Designing a minibinder against an NYN domain-containing protein

The target is an NYN domain-containing protein from unclassified Candidatus Latescibacteria.

Target sequence: MFEQIGREVHTLRVETKRLQEPEARVVKPYGEDARVGVFVDVQNVFYAARQFNARVDFEKLLEATVGKRRLIKAIAYVVQSPDVDQTSFVSMLQQKSYEVKRKDLRLRSDGSAKGDWDMGMAIDIIGLADKLDVVVIVSGDGDFVSLVQLVKTMGPKVEVFSFVHNTARDLVQAADSYYSIDEGLLLMMNNHANRRTEAETEEEKESETVRT

Starting binder sequence: SELRRQFEEIKEAVNEQIAEIIEEEGLEDGPSTAKLDVMLGFEGDILIDYYFEDRDGNEYETDGVYFDANDEDSKDEVIEEIVDTYREFVEEQ

Backbone model:
Amino acid sequence: MFEQIGREVHTLRVETKRLQEPEARVVKPYGEDARVGVFVDVQNVFYAARQFNARVDFEKLLEATVGKRRLIKAIAYVVQSPDVDQTSFVSMLQQKSYEVKRKDLRLRSDGSAKGDWDMGMAIDIIGLADKLDVVVIVSGDGDFVSLVQLVKTMGPKVEVFSFVHNTARDLVQAADSYYSIDEGLLLMMNNHANRRTEAETEEEKESETVRT
Amino acid sequence: SELRRQFEEIKEAVNEQIAEIIEEEGLEDGPSTAKLDVMLGFEGDILIDYYFEDRDGNEYETDGVYFDANDEDSKDEVIEEIVDTYREFVEEQ
């Protein structure tokens, strides 16, 4: 009687152990084969970097978020002020392999402004989730907690990049991994004028031509 | 708009002070004007991208500067920072 029960418990443990050791080559493509989508809340990181008298190096950010993995899509979400010509900024992002999505900043009657990409980012991430192994969200906004939780049930791992001091604690807890944006990903604003080279000037002109 | 007006005032004031520096120091070469663009802005927090240009069209880039359109003191602080950057550059030549 007791020997029979012992055999059944052992059998269950073996099956549970096998389920806990997934086949990495087929169902868990990690490392260089992982398909990565990067989704950047530009306003969130702009505001956070300003607090350090810095701005984000978007080229280094893309390199850090992708690593040695396979980039499927990088989208930068920009809120555009009607009084501000952001053409050069958008062009710079596009030259660095970002798809740029823009939404107009809407002024309210009290002089405050409203415009965010939370819903638009969520729709894009959900729509791409079956094509990704990793979703990288670059934002500290706690409004993404429910999205992160949903996307994790859909298959992808969710990584969050943001500034420690501007990140909701429950967002960090919801993510599969959290990475802090620090000085290695920043351009510190220590103003010194430097002459542009001819190569840098031609690159900028080529970008403007592509846009028209 | 009020933001566009403030931005143009900054540009005008910077270039007036640069012209004064050129006259005072007798500078015949090197950068002579500042060009300013707004790179990105949200709720009055503005990243200004600026560079200096000489008479031959050579450009001298900088890291930019933040402008707070809602802070009365920010306009003068930004003007001072841009002009200080210009002065430091020409003194290093």

All structures and binding effects described here come from computation, not from measurement.

Trial 1. Problem: What does the replacement Y66R, in the binder's fourth strand, do to binding? Solution: The predicted effect is strongly negative. Y66 rests against target F46, R50 and M189 and hydrogen-bonds to the backbone of target A54, whereas the arginine variant has no reliable pose. A positive charge probably sits poorly beside target R50, and the ring's packing is forfeited. The starting design remains the baseline.

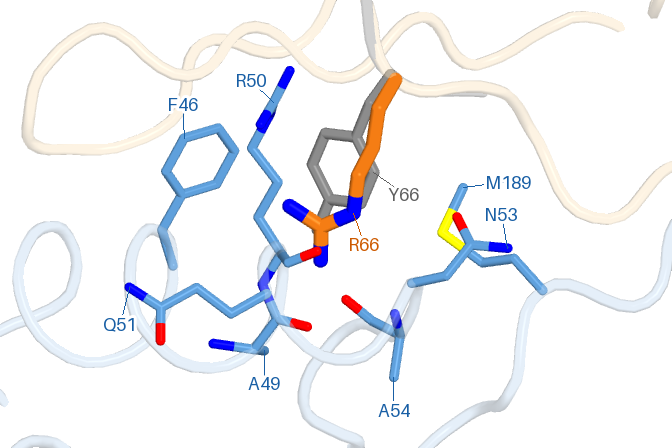
Y66R, laid onto the earlier pose near target F46, R50, A54 and M189, with the old side chain gray, the new one orange and target residues blue. Dashes in these pictures mark polar contacts in a single prediction; the description keeps to bonds found in a majority of the models.

Trial 2. Problem: How does the binder fare with D45E/T62Q, in its second strand and a loop? Solution: The pair is predicted to be deleterious and is dropped. Binder D45 lies against target F46 and forms a salt bridge with target R50, while binder T62 touches target A193. Both side chains grow longer, but the variant cannot be placed with confidence, so the cause is unresolved.

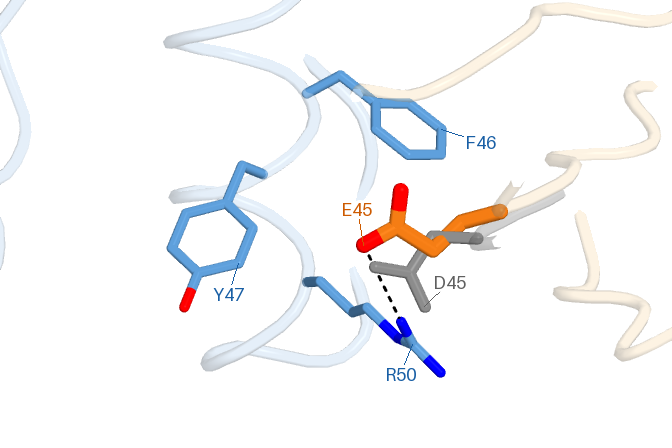
D45E beside target F46, Y47 and R50.

Trial 3. Problem: What follows from E59K/Q93N, in the binder's third strand and at its C-terminus? Solution: The predicted effect is positive. Binder E59 has a salt bridge and a backbone hydrogen bond with target R196; K59 makes no lasting contact, nor does either residue at 93. The pose shifts, with binder Y50 gaining a hydrogen bond to target N191 and binder L47 leaving target F46. The new arrangement may outweigh the lost bridge, though neither replacement can be credited alone. This becomes the baseline.

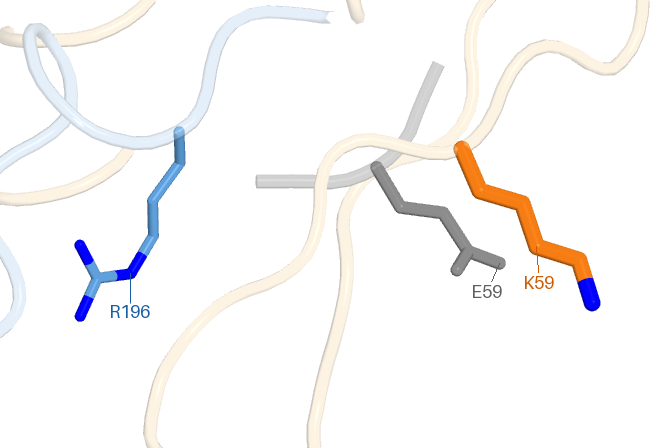
E59K near target R196.

Trial 4. Problem: What happens with L40A/Y66E, in a binder loop and the fourth strand? Solution: This is predicted to be highly deleterious, and the baseline stands. L40 nestles against target F46, Q86 and F89, and Y66 also covers target F46. The variant has no dependable pose. Two large side chains give way to a small one and a charged one, which probably strips too much packing from this hydrophobic patch.

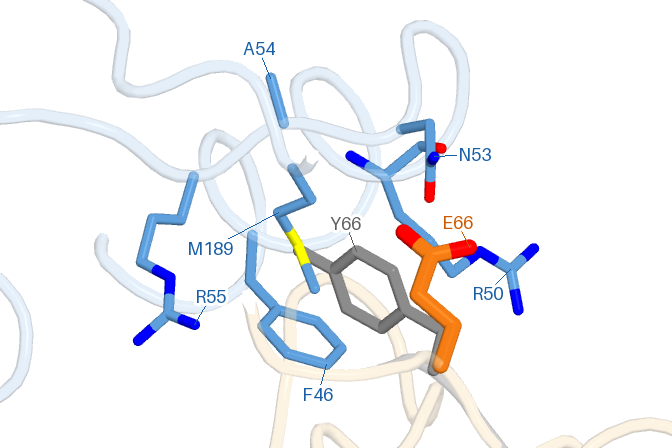
Y66E, laid onto the earlier pose among target F46, R50, A54 and M189.

Trial 5. Problem: Does S1K/E88L, at the binder's N-terminus and in its second helix, alter binding? Solution: The pair is predicted to be neutral and is not kept. Binder S1 hydrogen-bonds to target D83, which K1 only grazes despite its opposite charge. Binder E88 skims target N191, H192 and A193, while L88 settles against H192. A small loss and a small gain may cancel.

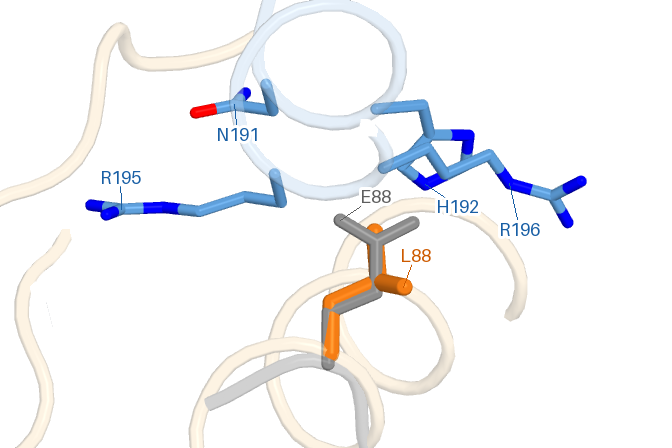
E88L near target N191, H192, R195 and R196, with the old binder laid onto the new pose.

Trial 6. Problem: What comes of L47I/E92Q, in the binder's second strand and its tail? Solution: The predicted effect is negligible, so the baseline stays. Binder L47 touches target M189, whereas I47 leans on target F46 and R55. Binder E92 has no stable partner, and Q92 only brushes target N194. Other contacts come and go, including a new salt bridge from binder D49 to target R55. Either aliphatic side chain seems to serve at 47.

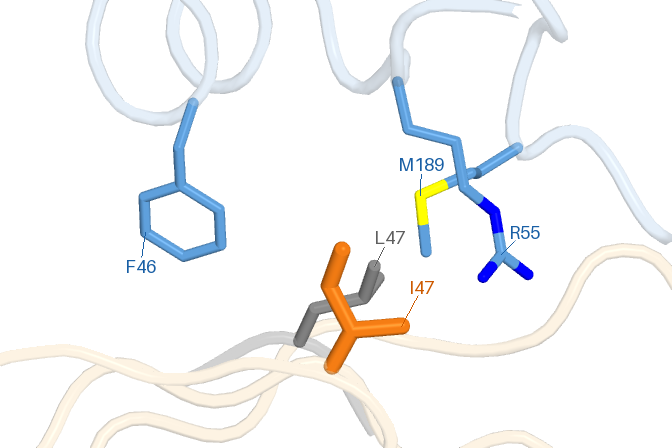
L47I among target F46, R55 and M189.

Trial 7. Problem: How does the single replacement D45V, in the binder's second strand, turn out? Solution: It is predicted to be beneficial and joins the baseline. D45 lies against target F46, Y47 and R50, forming a salt bridge with R50. Valine keeps the packing on F46 and R50, while binder D68 takes over the bridge and binder E43 gains a hydrogen bond to target Y47. A compact, nonpolar side chain that favors strands plausibly suits this aromatic surface better than a carboxylate.

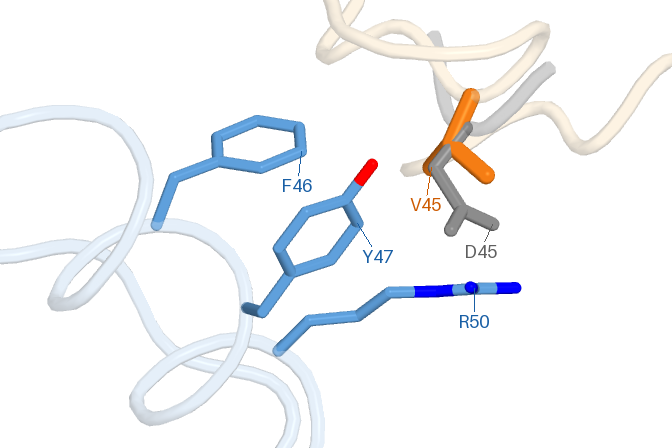
D45V against target F46, Y47 and R50.

Trial 8. Problem: What is the effect of E16N/G64N, in the binder's first helix and a loop? Solution: The predicted effect is sharply negative, and both are discarded. Position 16 has no steady contact in either form. The backbone of G64 hydrogen-bonds to target N191; N64 instead bonds to target R55 and touches target M189. Binder D63 loses its own contacts with those two residues, and binder Y50 its bond to N191. A side chain at 64 may displace its neighbor, although E16N could also weaken the helix.

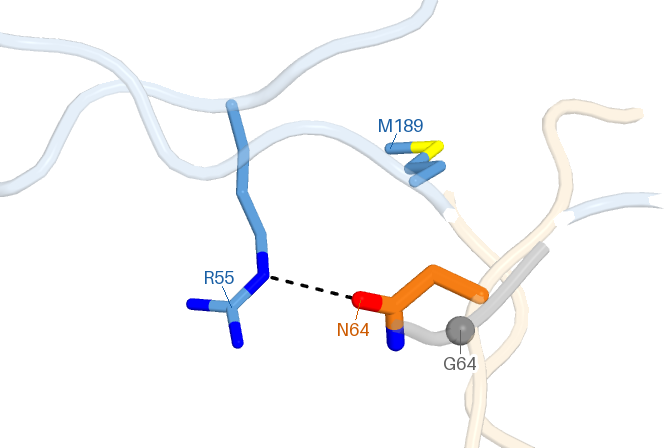
G64N beside target R55 and M189.

Trial 9. Problem: Where does M39P/E88D, in a binder loop and the second helix, lead? Solution: The predicted effect is positive, giving a new baseline. M39 rests on target F89, while P39 only skims that region. Binder D88 keeps the hydrogen bond that E88 makes to target H192 and adds packing and a salt bridge with target R195. Binder E81 also comes to rest on H192. The shorter acid may be better placed, or proline may stiffen the loop; the trial cannot separate them.

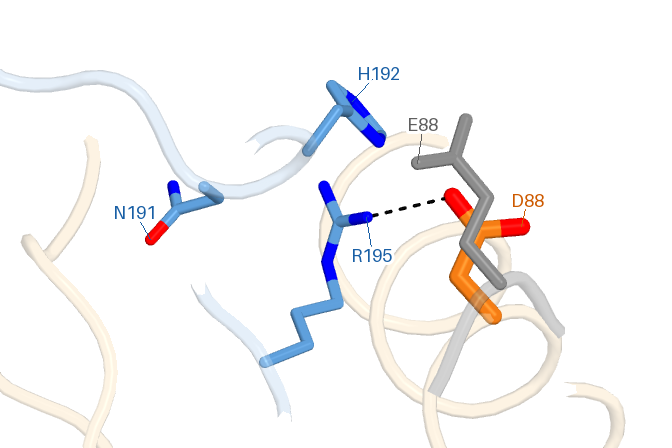
E88D near target N191, H192 and R195.

Trial 10. Problem: What about Y66F/T85A, in the binder's fourth strand and second helix? Solution: Together they are predicted to be deleterious and are set aside. F66 preserves the ring's packing on target F46, R50 and M189 but has no hydroxyl to bond with the backbone of target A54. Binder A85 scarcely reaches target N191, on which T85 rests, and binder E81 loses hold of target H192. Any of these losses could contribute.

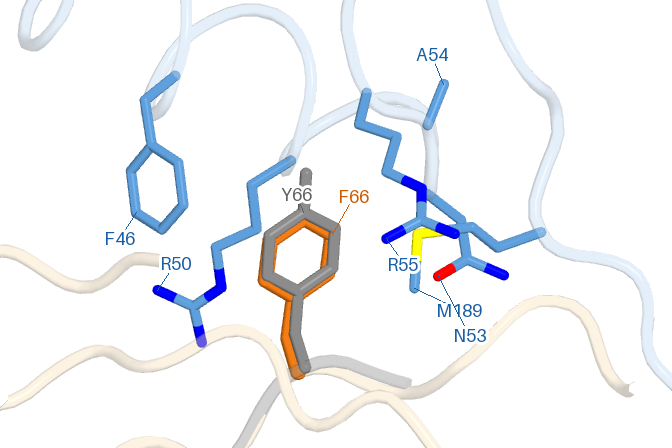
Y66F among target F46, R50, N53, A54 and M189.

Trial 11. Problem: What does E43A, in a binder loop, do on its own? Solution: The predicted effect is negative, so the glutamate stays. Binder E43 hydrogen-bonds to target Y47, whereas alanine has no polar side chain and hardly meets that residue. With nothing else replaced, the missing bond is the likeliest explanation.

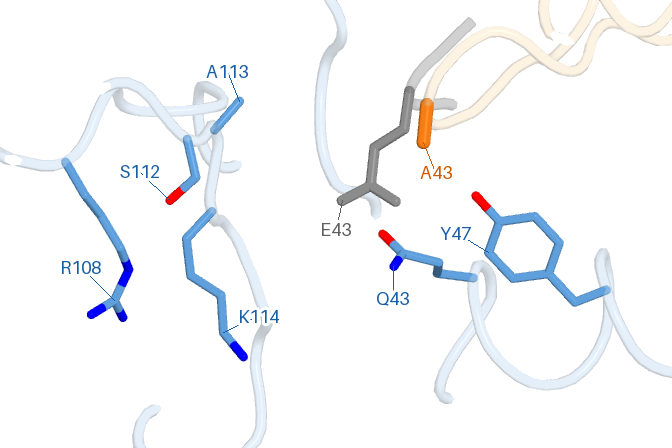
E43A near target Q43 and Y47.

Trial 12. Problem: How does V45Q/D63W, in the binder's second strand and a loop, compare with the baseline? Solution: It is predicted to be deleterious and is not adopted. Q45 hydrogen-bonds to target R50 but gives up valine's contact with target F46. Binder D63 touches target M189 and makes hydrogen bonds involving backbone atoms with target R55, N190 and N191; W63 merely leans on N190. Binder Y50 and E81 also lose their bonds to N191. Tryptophan may be too bulky for this polar network, though Q45 may share the cost.

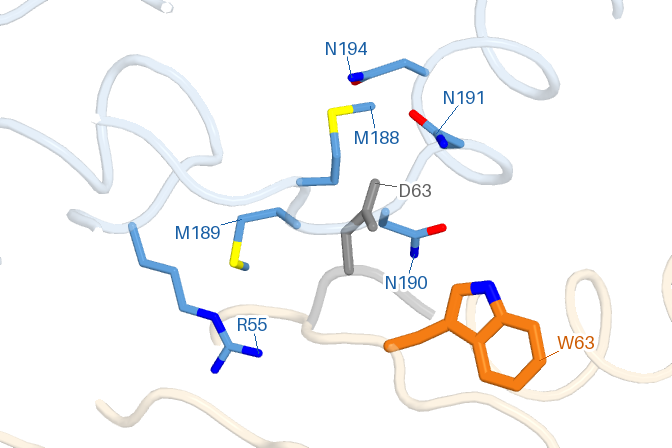
D63W near target R55, M189, N190 and N191.

Trial 13. Problem: What results from the adjacent binder loop replacements F42P/E43D? Solution: The predicted effect is negative and large, leaving the baseline unchanged. Binder F42 fits among target V42, Q43, F46, Y47, V78 and V79. Proline retains only Q43 and Y47, including the backbone hydrogen bond to Y47. The shorter binder D43 falls short of the bond that E43 makes to that tyrosine. A half-empty pocket and a lost bond probably both matter.

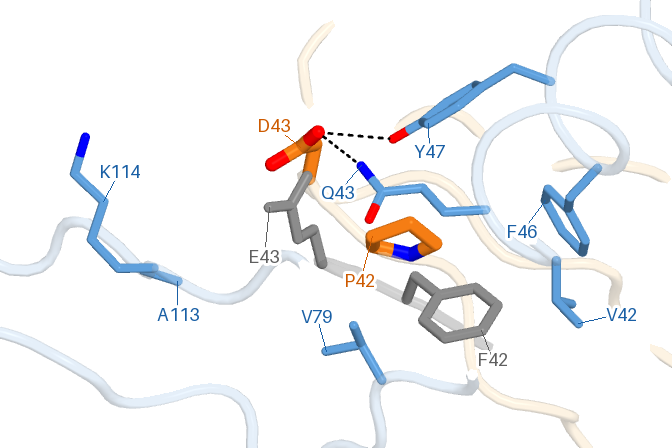
F42P/E43D near target V42, Q43, F46, Y47 and V79.

Trial 14. Problem: How does the binder respond to F42Y/Y60W, in a loop and the third strand? Solution: The pair is predicted to be strongly deleterious and is discarded. Neither residue at 60 holds a contact with the target. Y42 still meets target Q43, F46 and Y47 but loses target V42, V78 and V79, along with the backbone bond to Y47. Its hydroxyl may keep the ring from seating among the valines, although an indirect effect of Y60W is possible.

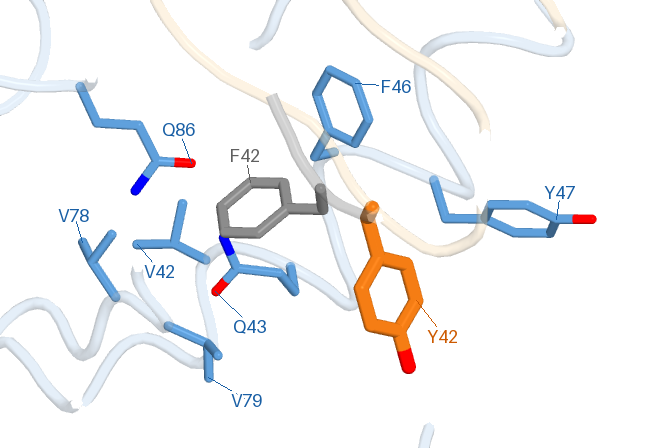
F42Y among target V42, Q43, F46, Y47, V78 and V79.

Trial 15. Problem: What does the binder loop replacement F42I do by itself? Solution: Its predicted effect is strongly negative, and F42 is retained. Isoleucine keeps the backbone bond to target Y47 and the packing on target Q43, F46 and Y47, yet misses target V42, V78 and V79. This lone replacement suggests that being hydrophobic is not enough: the pocket seems to need the reach and shape of a phenyl ring.

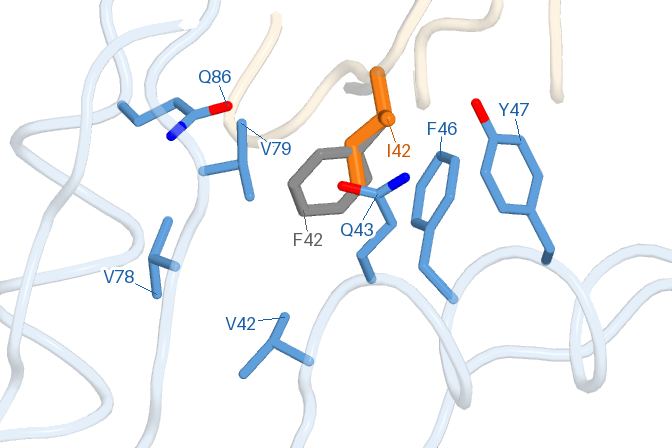
F42I among target V42, Q43, F46, Y47, V78 and V79.

Trial 16. Problem: What happens when the binder's loop and fourth strand carry F42Y/Y66M? Solution: The combination is predicted to be very deleterious, and the baseline holds. Here Y42 hydrogen-bonds to the backbone of target V79 but loses target V42, Y47 and V78. M66 packs on target F46, R50 and M189 without tyrosine's bond to target A54, and binder D68 no longer rests on R50. The new hydrogen bond apparently cannot repay these losses.

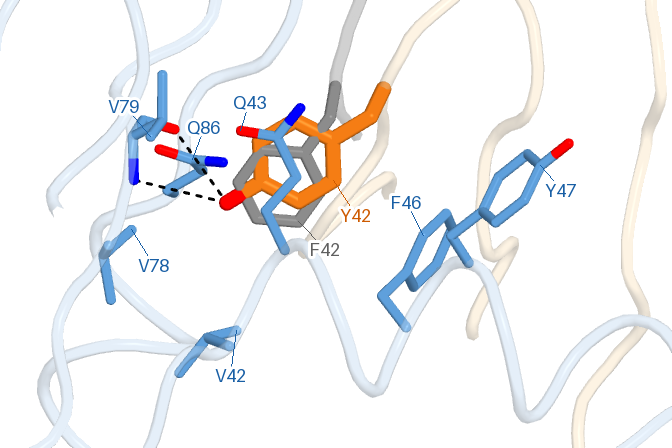
F42Y with target V42, Q43, F46, Y47, V78 and V79.

Trial 17. Problem: And what of F42I/Y66E at the same two binder positions? Solution: The predicted effect is heavily negative, so neither is carried forward. In the baseline both rings touch target F46; without them, no trustworthy pose emerges. F42I alone already carries a large predicted cost, so the share due to the glutamate is unknown.

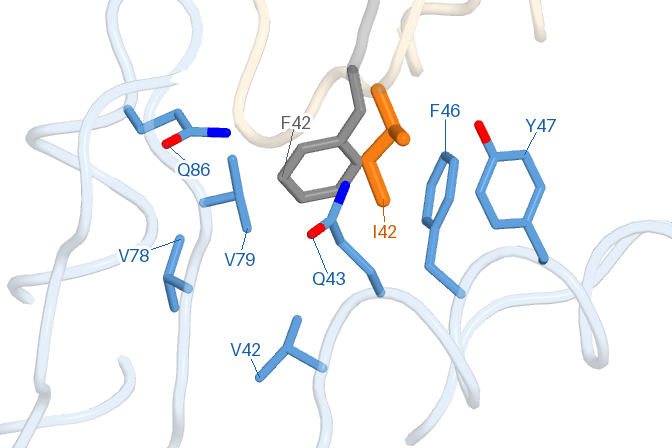
F42I near target V42, Q43, F46, Y47, V78 and V79.

Trial 18. Problem: What does F42Y/F89M, in a binder loop and the second helix, bring? Solution: It is predicted to be highly deleterious and is dropped. Y42 misses the three target valines that F42 reaches. Binder F89 rests on target R195, while M89 has no lasting partner. Binder E81 and D84 gain contacts around target H192, but hydrogen bonds to target Y47 and N191 disappear. Tyrosine at 42 is common to three large predicted losses, which points to it, though it is never tried alone.

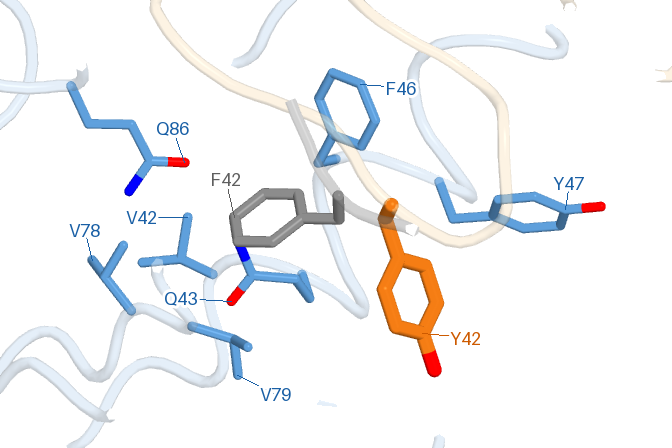
F42Y beside target V42, Q43, F46, Y47, V78 and V79.

The best design overall is the baseline from trial 9, carrying M39P/D45V/E59K/E88D/Q93N. Its modelled interface is confident, and its predicted binding is far better than that of the starting design.

Final binder sequence: SELRRQFEEIKEAVNEQIAEIIEEEGLEDGPSTAKLDVPLGFEGVILIDYYFEDRDGNKYETDGVYFDANDEDSKDEVIEEIVDTYRDFVEEN

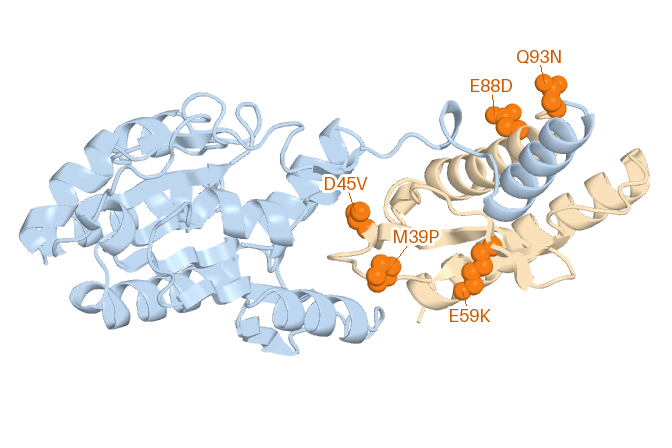
The final complex, with the target pale blue, the binder pale orange and the side chains that differ from the start as orange spheres.

What does this target want from a binder? The predictions favor a hydrophobic core around target F46. Phenylalanine at binder position 42 reaches target V42, V78 and V79, and tyrosine at 66 supplies both a ring and a hydrogen bond to target A54. Leucine at 40 and a compact valine at 45 complete the patch, with leucine or isoleucine nearby at 47.

Around that core, the predictions favor well-placed polar groups: binder E43 for target Y47, binder D68 for target R50, and binder D88, which arrives together with P39, for target H192 and R195. Binder D63 and G64 hold backbone hydrogen bonds along target R55, N190 and N191. The predictions argue against a smaller or hydroxyl-bearing residue at binder position 42, a charge at 66, a shortened side chain at 43 and, less certainly, added bulk at 63 or 64. Not every salt bridge needs saving, since designs that give up those of binder D45 and E59 are predicted to bind better.